# Changing an antibody Fv against a disulfide oxidoreductase

The target was a disulfide oxidoreductase from Spirochaetota.

Target sequence: MEEKISREMTFQQVMERKPEAAEIMMKYGLHCIGCHISAYETVEEGARAHGISEDNIDNLLSELNKI

Starting Fv, with heavy (HC) and light (LC) chains each numbered sequentially: VH: QVQLVESGGNVVQPGRSLRLSCTASGFTFSNALMHWVRQAPDKGLEWVAIIFTNPSVKFYADSVKGRFTISRDNSKDTLYLQMNSLRAEDTAVYYCAKIEQDEETKLIDEVWGQGTTVTVSS VL: DIQMTQSPSTLSASVGDRVTITCRASQSISTYLAWYQQKPGKAPKLLIYKASTLESGVPSRFSGSGSGTEFTLTISGLQPDDFATYYCQQSFDSNTFGQGTKVEIK

Folding the sequences together gives this model.
């Protein structure tokens, strides 16, 4: 059963499910999802730390779920 | 006991190719994120590449992008770095490293190998 | 790229001293800062990640603090095993390391 990508998933989990996600994340300003320890951070945590608004977190997740 | 053993370092001329290997033991290799990091006397430490548990997910430092390829063979517990078009600035000790997160404690566990030396000179 | 500047470059200290090493980022990196220890002829060893979280097995005399652009590594009650070179590393945007701080015996 395939679950939707949610803000509580880690970047590692997202990348395993959707390898194409990196380009979308870079568009939103997430340039270091492959960096080291950042892979174990949740999408929500990383997005907020990079100054991404709550609305744009929702937009990011919407795009990730279309691919 | 976690062990990472790099091999394949050599002295080569600029423009040549070299393949590094890192043999892993003491952990479930297929569950770990794997890195290459290099250290040169004049440039210090530089992250080179990471490969995820899904081997198609890879990221590279800009300095090596297009020239180096990271790969893994989970059936052999081995990490690779294919280095093409080598330059003098690629001279360094190359380390492999593994990163895992403990599911219960959420703590990070990171272990490095002993390194293998690559020298690129005319 | 984000430049990481460490100070001091070299520090002389005695067993039992409190030692502080500073790392400054050229732009805000939130808490995406790690500290590594390296002894001659050995690979670096992760001490602290996310600015203040100790890696498993690292003695509690090591502590990290800071956010944004300025970070510190503190060793309270320096031990003989702590004479080494220390590197900071940012993972906010590309991985970059500081140039290192050598802690040597006085």
């Amino acid at each position: 059963m395939e679950e939707k990508i949610s803000r509580e998933m880690t970047f590692q989990q997202v990348m395993e499910r959707k390898p194409e996600a990196a380009e979308i994340m870079m568009k939103y300003g997430l340039h270091c999802i492959g960096c080291h320890i950042s892979a174990y951070e949740t999408v929500e945590e990383g997005a907020r730390a990079h100054g991404i608004s709550e609305d744009n977190i929702d937009n990011l997740l919407s795009e990730l779920n279309k691919i | 006991q976690v062990q990472l053993v790099e091999s394949g370092g050599n002295v080569v001329q600029p423009g040549r190719s070299l393949r590094l290997s890192c043999t892993a033991s003491g952990f479930t290799f297929s569950n770990a994120l794997m890195h290459w990091v290099r250290q040169a006397p004049d440039k210090g430490l530089e992250w080179v590449a990471i490969i995820f548990t899904n081997p198609s997910v890879k990221f590279y430092a800009d300095s090596v992008k297009g020239r180096f390829t990271i790969s893994r063979d989970n059936s052999k517990d081995t990490l690779y770095l294919q280095m093409n078009s080598l330059r003098a600035e690629d001279t360094a000790v190359y380390y492999c490293a593994k990163i895992e997160q403990d599911e219960e404690t959420k703590l990070i566990d990171e272990v490095w190998g002993q390194g293998t030396t690559v020298t690129v000179s005319s | 790229d984000i430049q990481m500047t460490q100070s001091p470059s070299t520090l002389s200290a005695s067993v039992g001293d409190r030692v502080t090493i500073t790392c400054r980022a050229s732009q805000s990196i939130s808490t995406y800062l790690a500290w590594y220890q390296q002894k001659p002829g050995k690979a670096p060893k992760l001490l602290i990640y996310k600015a203040s979280t100790l890696e498993s097995g690292v003695p509690s005399r090591f502590s990290g603090s800071g956010s944004g652009t300025e970070f510190t590594l503190t060793i309270s009650g320096l031990q003989p095993d702590d004479f080494a070179t220390y590197y900071c590393q940012q993972s906010f945007d590309s991985n970059t390391f500081g140039q290192g701080t050598k802690v040597e015996i006085k």

All structures and binding effects described here were computed, and none was measured.

## Trial 1: HC F59V, HC E110P, LC S30L and LC D93E

HC F59 rested against target A22, I33 and G34, and HC E110 hydrogen-bonded to target H36. LC S30 grazed target A49, and LC D93 grazed target H31 and C32. Replacing all four greatly reduced predicted binding, and the starting design remained the incumbent. No reliable pose emerged, so lost ring packing and a lost hydrogen bond were only plausible causes.

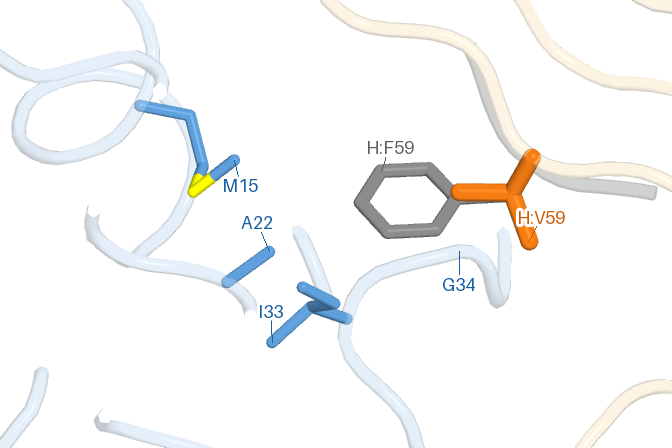
HC F59V is shown near target A22, I33 and G34, with the old side chain gray, the new one orange and target residues blue. Here and below, any dashes link polar atoms that lie close in one sampled model; some don't hold up in repeat predictions, and the text doesn't count them.

## Trial 2: HC Q101L

HC Q101 lay against target Y40. Leucine was predicted to be neutral and was not kept. It met the same ring, suggesting that this contact did not need an amide.

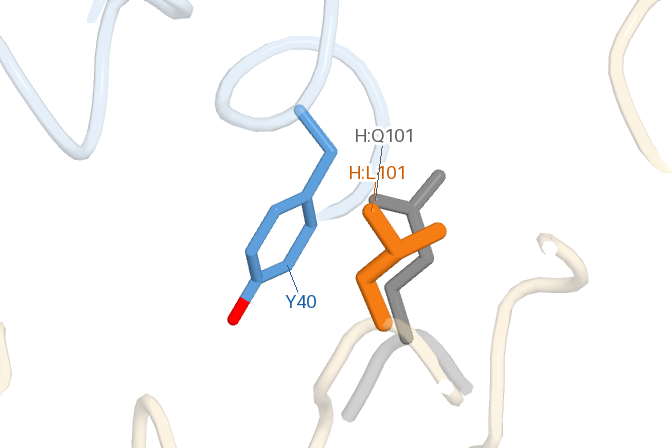
HC Q101L is shown beside target Y40.

## Trial 3: LC Y32K

LC Y32 hydrogen-bonded to target E41 and also touched A49 and H50. Lysine was expected to enhance affinity, and this variant became the incumbent. It formed a salt bridge with target E41, which probably outweighed the lost aromatic contacts.

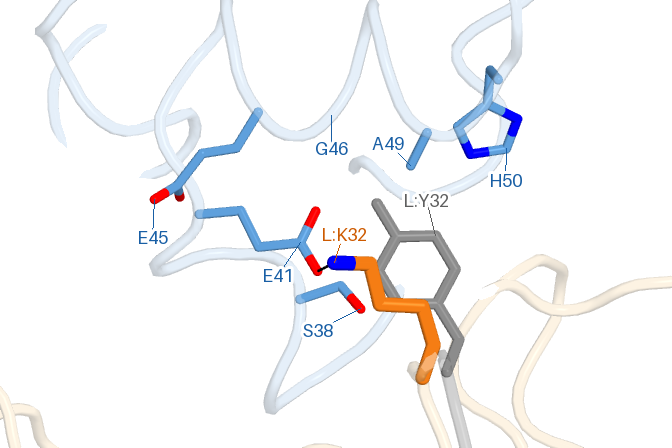
LC Y32K is shown with target E41, A49 and H50.

## Trial 4: HC F59R

Arginine replaced the HC F59 ring that covered target A22, I33 and G34. The change was predicted to be severely damaging and was discarded. The arginine hydrogen-bonded to the backbone of target H31, and the pose shifted. A flexible, charged side chain apparently suited this nonpolar patch poorly.

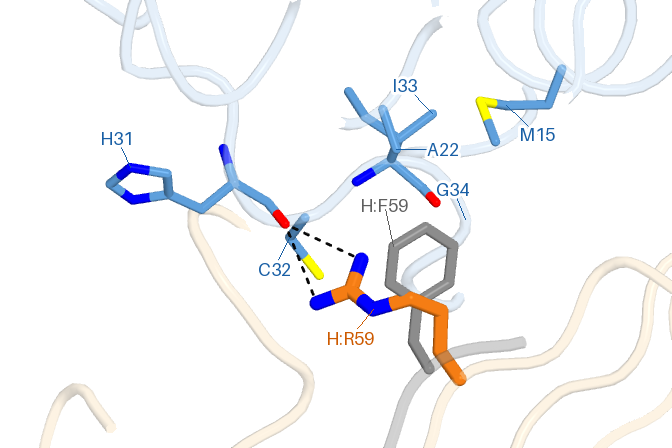
HC F59R is shown with target A22, H31, I33 and G34.

## Trial 5: LC K32T and LC N95V

LC K32 paired with target E41, while LC N95 touched target C35 and hydrogen-bonded to H36. Predicted binding was reduced, so the incumbent stood. Threonine scarcely reached target E41, and valine kept the C35 contact without the hydrogen bond. Either change could have been responsible.

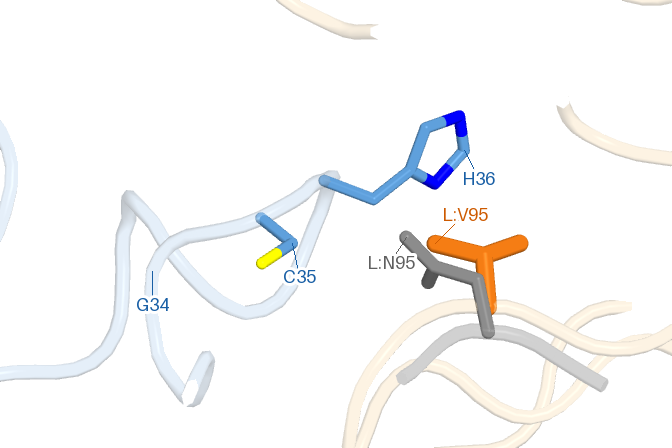
LC N95V is shown near target G34, C35 and H36.

## Trial 6: HC F59N and LC S91R

HC F59 covered target A22, I33 and G34, and LC S91 hydrogen-bonded to target S38. The pair was predicted to be strongly deleterious and was dropped. The variant could not be placed with confidence. Asparagine may have exposed the nonpolar patch, or arginine may have crowded target S38.

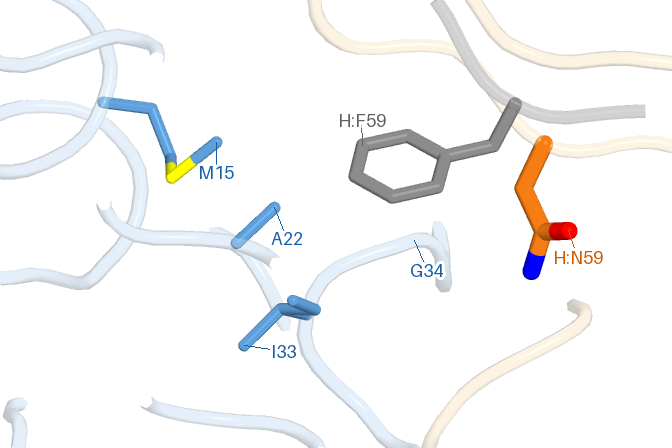
HC F59N is overlaid on the incumbent's pose, near target A22, I33 and G34.

## Trial 7: HC L33R, HC I50T, HC S56T and LC S30R

HC L33 contacted target Q12 and Y40, and HC I50 contacted target H36. HC S56 and LC S30 only brushed target P19 and A49, respectively. These changes were expected to reduce affinity sharply, and none was kept. Without a dependable pose, the replacement of two hydrophobic contact residues with polar ones remained a tentative explanation.

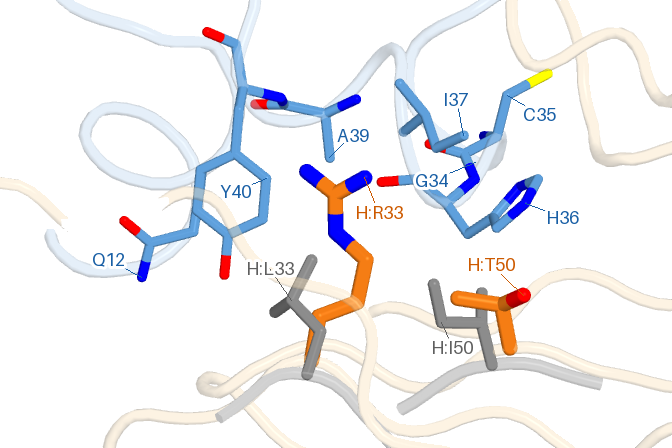
HC L33R and HC I50T are overlaid on the incumbent's pose, near target Q12, H36 and Y40.

## Trial 8: HC F52Y and LC S91D

HC F52 sat among target Q12, M15 and A39, while LC S91 hydrogen-bonded to target S38. Predicted binding was improved, and both changes entered the incumbent.

Tyrosine kept the ring's contacts and added a hydrogen bond to the backbone of target I33. Aspartate bonded to the backbone of target H36, I37 and S38, and to the H36 and S38 side chains. Both probably helped satisfy backbone polar groups, although the trial did not separate their contributions.

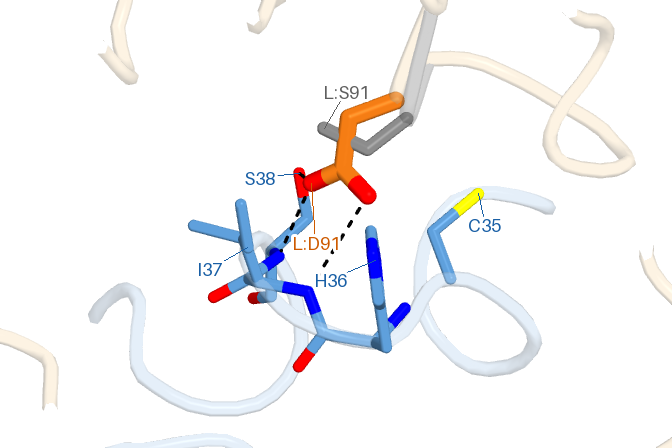
LC S91D is shown with target H36, I37 and S38.

## Trial 9: HC V57L and LC N95L

HC V57 touched target M15 and P19. LC N95 touched target C35 and bonded to the backbone of G34 and H36. The leucines were predicted to be deleterious, leaving the incumbent in place. Both still made contact, but the LC N95 bonds disappeared, as did bonds from HC T53 and HC N54 to target E16. Poorly fitting bulk may have displaced the surrounding loops.

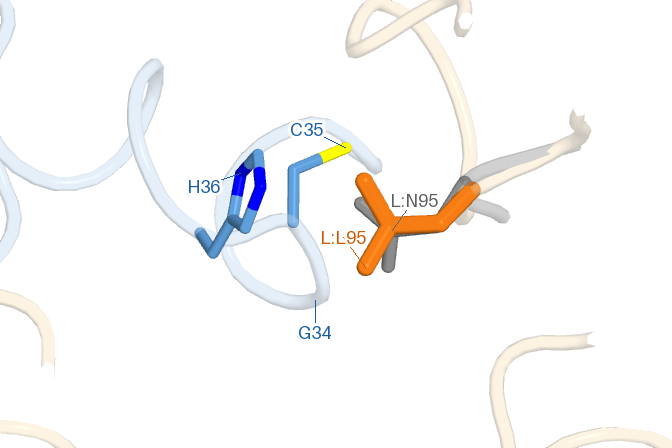
LC N95L is shown near target G34, C35 and H36.

## Trial 10: HC Q101L and LC N95G

HC Q101 lay against target Y40, and LC N95 bonded to the target backbone on either side of C35. Predicted binding was essentially unchanged, and the incumbent was retained. Leucine preserved the target Y40 contact, while glycine only grazed C35. The asparagine's hydrogen bonds therefore seemed dispensable.

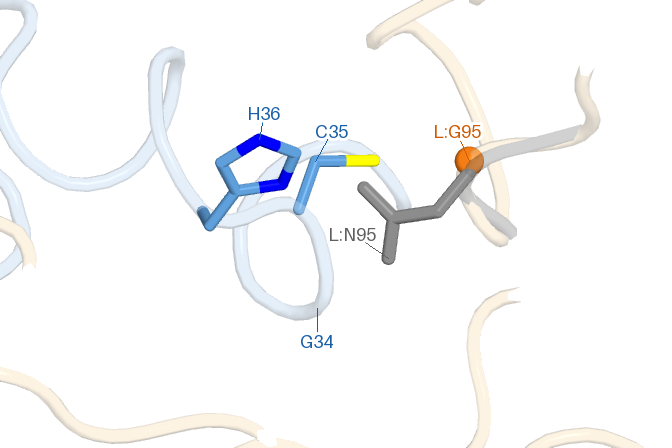
LC N95G is shown near target G34, C35 and H36.

## Trial 11: HC T53Y, HC S56M, HC F59Y and HC Q101L

HC T53 hydrogen-bonded to target Q12 and E16, and HC S56 brushed target P19. HC F59 covered target I33 and G34, while HC Q101 met target Y40. The combination was expected to reduce affinity and was set aside.

HC Y59 and HC L101 kept their predecessors' contacts, and HC M56 made no lasting one. HC Y53 bonded to target E16 only through its backbone, so losing the threonine's side-chain bonds was one possible cause.

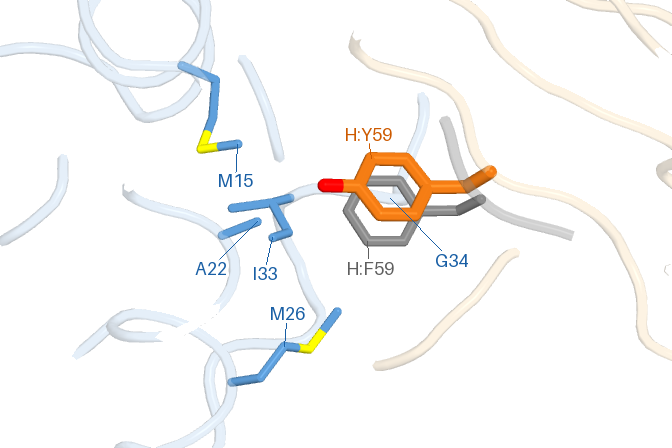
HC F59Y is shown with target M26, I33 and G34.

## Trial 12: HC L33I, HC I99T, LC T31K and LC K32Y

HC L33 touched target Q12 and Y40, and HC I99 touched target H36, I37 and Y40. LC T31 had no stable partner, while LC K32 paired with target E41. Together, the changes were predicted to be advantageous, and all passed into the incumbent.

HC I33 added a backbone hydrogen bond to target Y40, and HC T99 preserved the earlier contacts. Target E41 was barely reached by LC K31, but it hydrogen-bonded to the restored LC Y32 and formed a salt bridge with LC K50. This alternative charge partner may explain why LC K32 could be given up, though no single change could be credited.

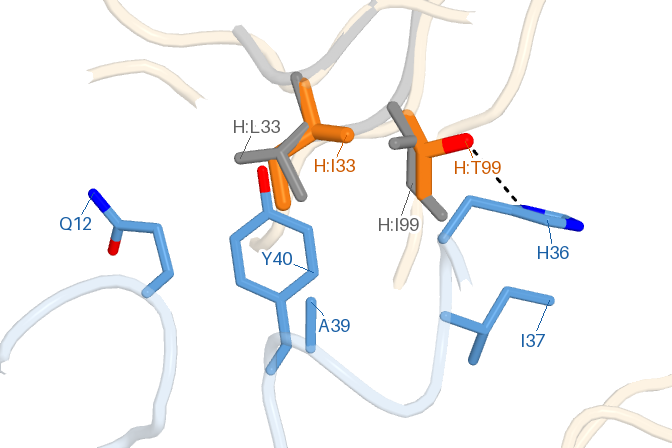
HC I99T and HC L33I are shown with target Q12, H36, I37 and Y40.

## Trial 13: HC T53Y, HC I108W, LC Q89Y and LC D91G

HC T53 bonded to target Q12 and E16, and HC I108 contacted target I37 and Y40. LC Q89 grazed target H36, while LC D91 bonded to the backbone of target I37 and S38. The set was predicted to be damaging and was not adopted.

All three aromatic residues found contacts, but HC Y53 lost the threonine's bonds, and LC G91 kept only its backbone bond to target S38. The added packing apparently did not compensate.

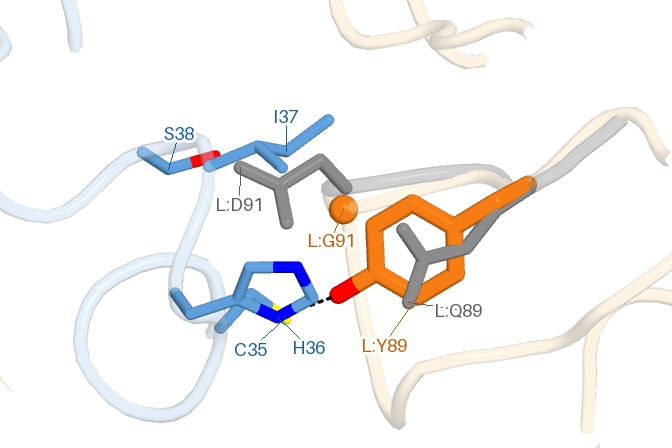
LC D91G and LC Q89Y are shown with target H36, I37 and S38.

## Trial 14: HC I50F, HC F59Y, HC T99V and LC N95E

HC I50 touched target G34 and H36, and HC F59 covered target M26, I33 and G34. HC T99 met target H36, I37 and Y40, while LC N95 engaged target G34 and C35. Predicted binding was greatly reduced, and the incumbent stayed.

Both new rings contacted target C35, with HC Y59 leaving the nonpolar patch. HC V99 retained only target Y40, and LC E95 lost the bond to target G34. Crowding around target C35 was a plausible cause.

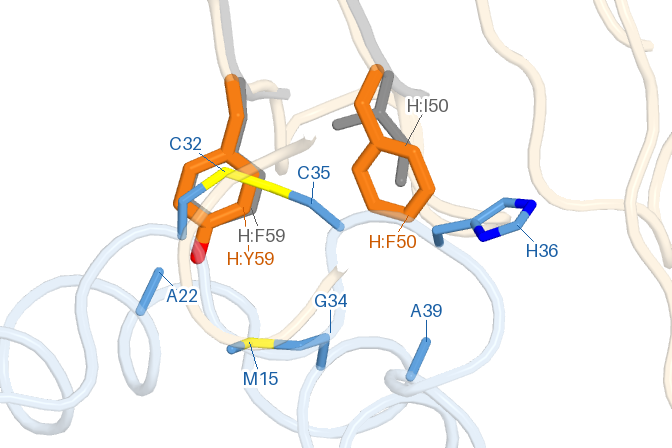
HC F59Y and HC I50F are shown with target C32, G34, C35 and H36.

## Trial 15: HC N54A and LC D91N

HC N54 bonded to the backbone of target M15 and E16, and LC D91 to that of target I37 and S38. The changes were predicted to be tolerated without benefit and were not kept. Alanine still touched target P19, and the new asparagine touched target C35 and I37, but the side-chain hydrogen bonds vanished. The contacts did not explain why this cost so little.

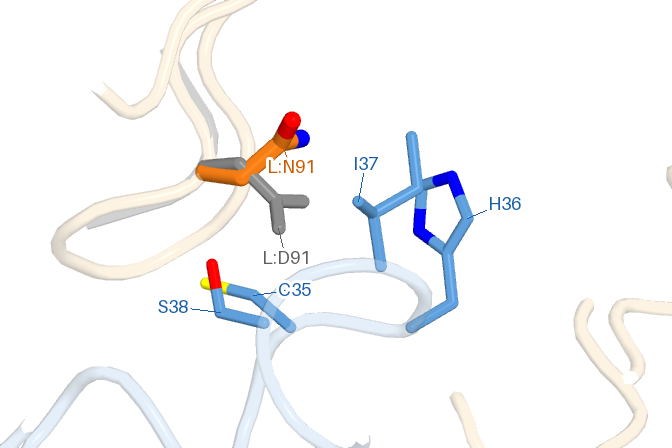
LC D91N is shown with target C35, I37 and S38.

## Trial 16: LC D91T

LC D91 lay against target C35 and hydrogen-bonded to I37 and S38. Threonine was predicted to be neutral, so the incumbent remained. It kept the target C35 contact and some bonding to S38, suggesting that a negative charge was not required.

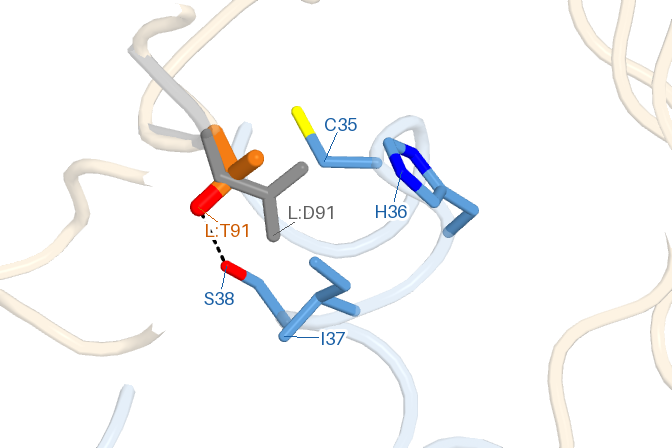
LC D91T is shown with target C35, I37 and S38.

## The final design and what the predictions favored

The best design came from trial 12, with predicted binding greatly improved over the start. It carried HC L33I, HC F52Y, HC I99T, LC T31K and LC S91D, while LC position 32 had returned to tyrosine.

Final sequence: VH: QVQLVESGGNVVQPGRSLRLSCTASGFTFSNAIMHWVRQAPDKGLEWVAIIYTNPSVKFYADSVKGRFTISRDNSKDTLYLQMNSLRAEDTAVYYCAKTEQDEETKLIDEVWGQGTTVTVSS VL: DIQMTQSPSTLSASVGDRVTITCRASQSISKYLAWYQQKPGKAPKLLIYKASTLESGVPSRFSGSGSGTEFTLTISGLQPDDFATYYCQQDFDSNTFGQGTKVEIK

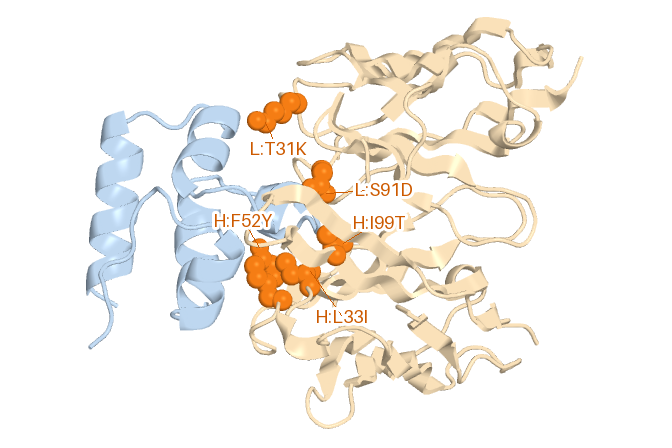
The final complex is shown with the target pale blue, the binder pale orange and side chains that differ from the start as orange spheres.

The predictions favored aromatic cover around target I33, supplied by HC F59 and HC Y52, whose hydroxyl could also reach the target backbone. Around target H36, I37 and Y40, they favored compact, branched residues: HC I33, HC I50, HC T99 and HC I108. Preferred polar partners included HC T53 for target Q12 and E16, HC E110 for target H36, and a lysine at LC 32 or LC 50 for target E41. LC 91 suited a small polar residue such as aspartate, asparagine or threonine, and HC 101 accepted glutamine or leucine.

The predictions argued most clearly against replacing HC F59, although only arginine was tested alone. They also disfavored combinations containing tyrosine at HC 53, arginine or glycine at LC 91, or valine, leucine or glutamate at LC 95.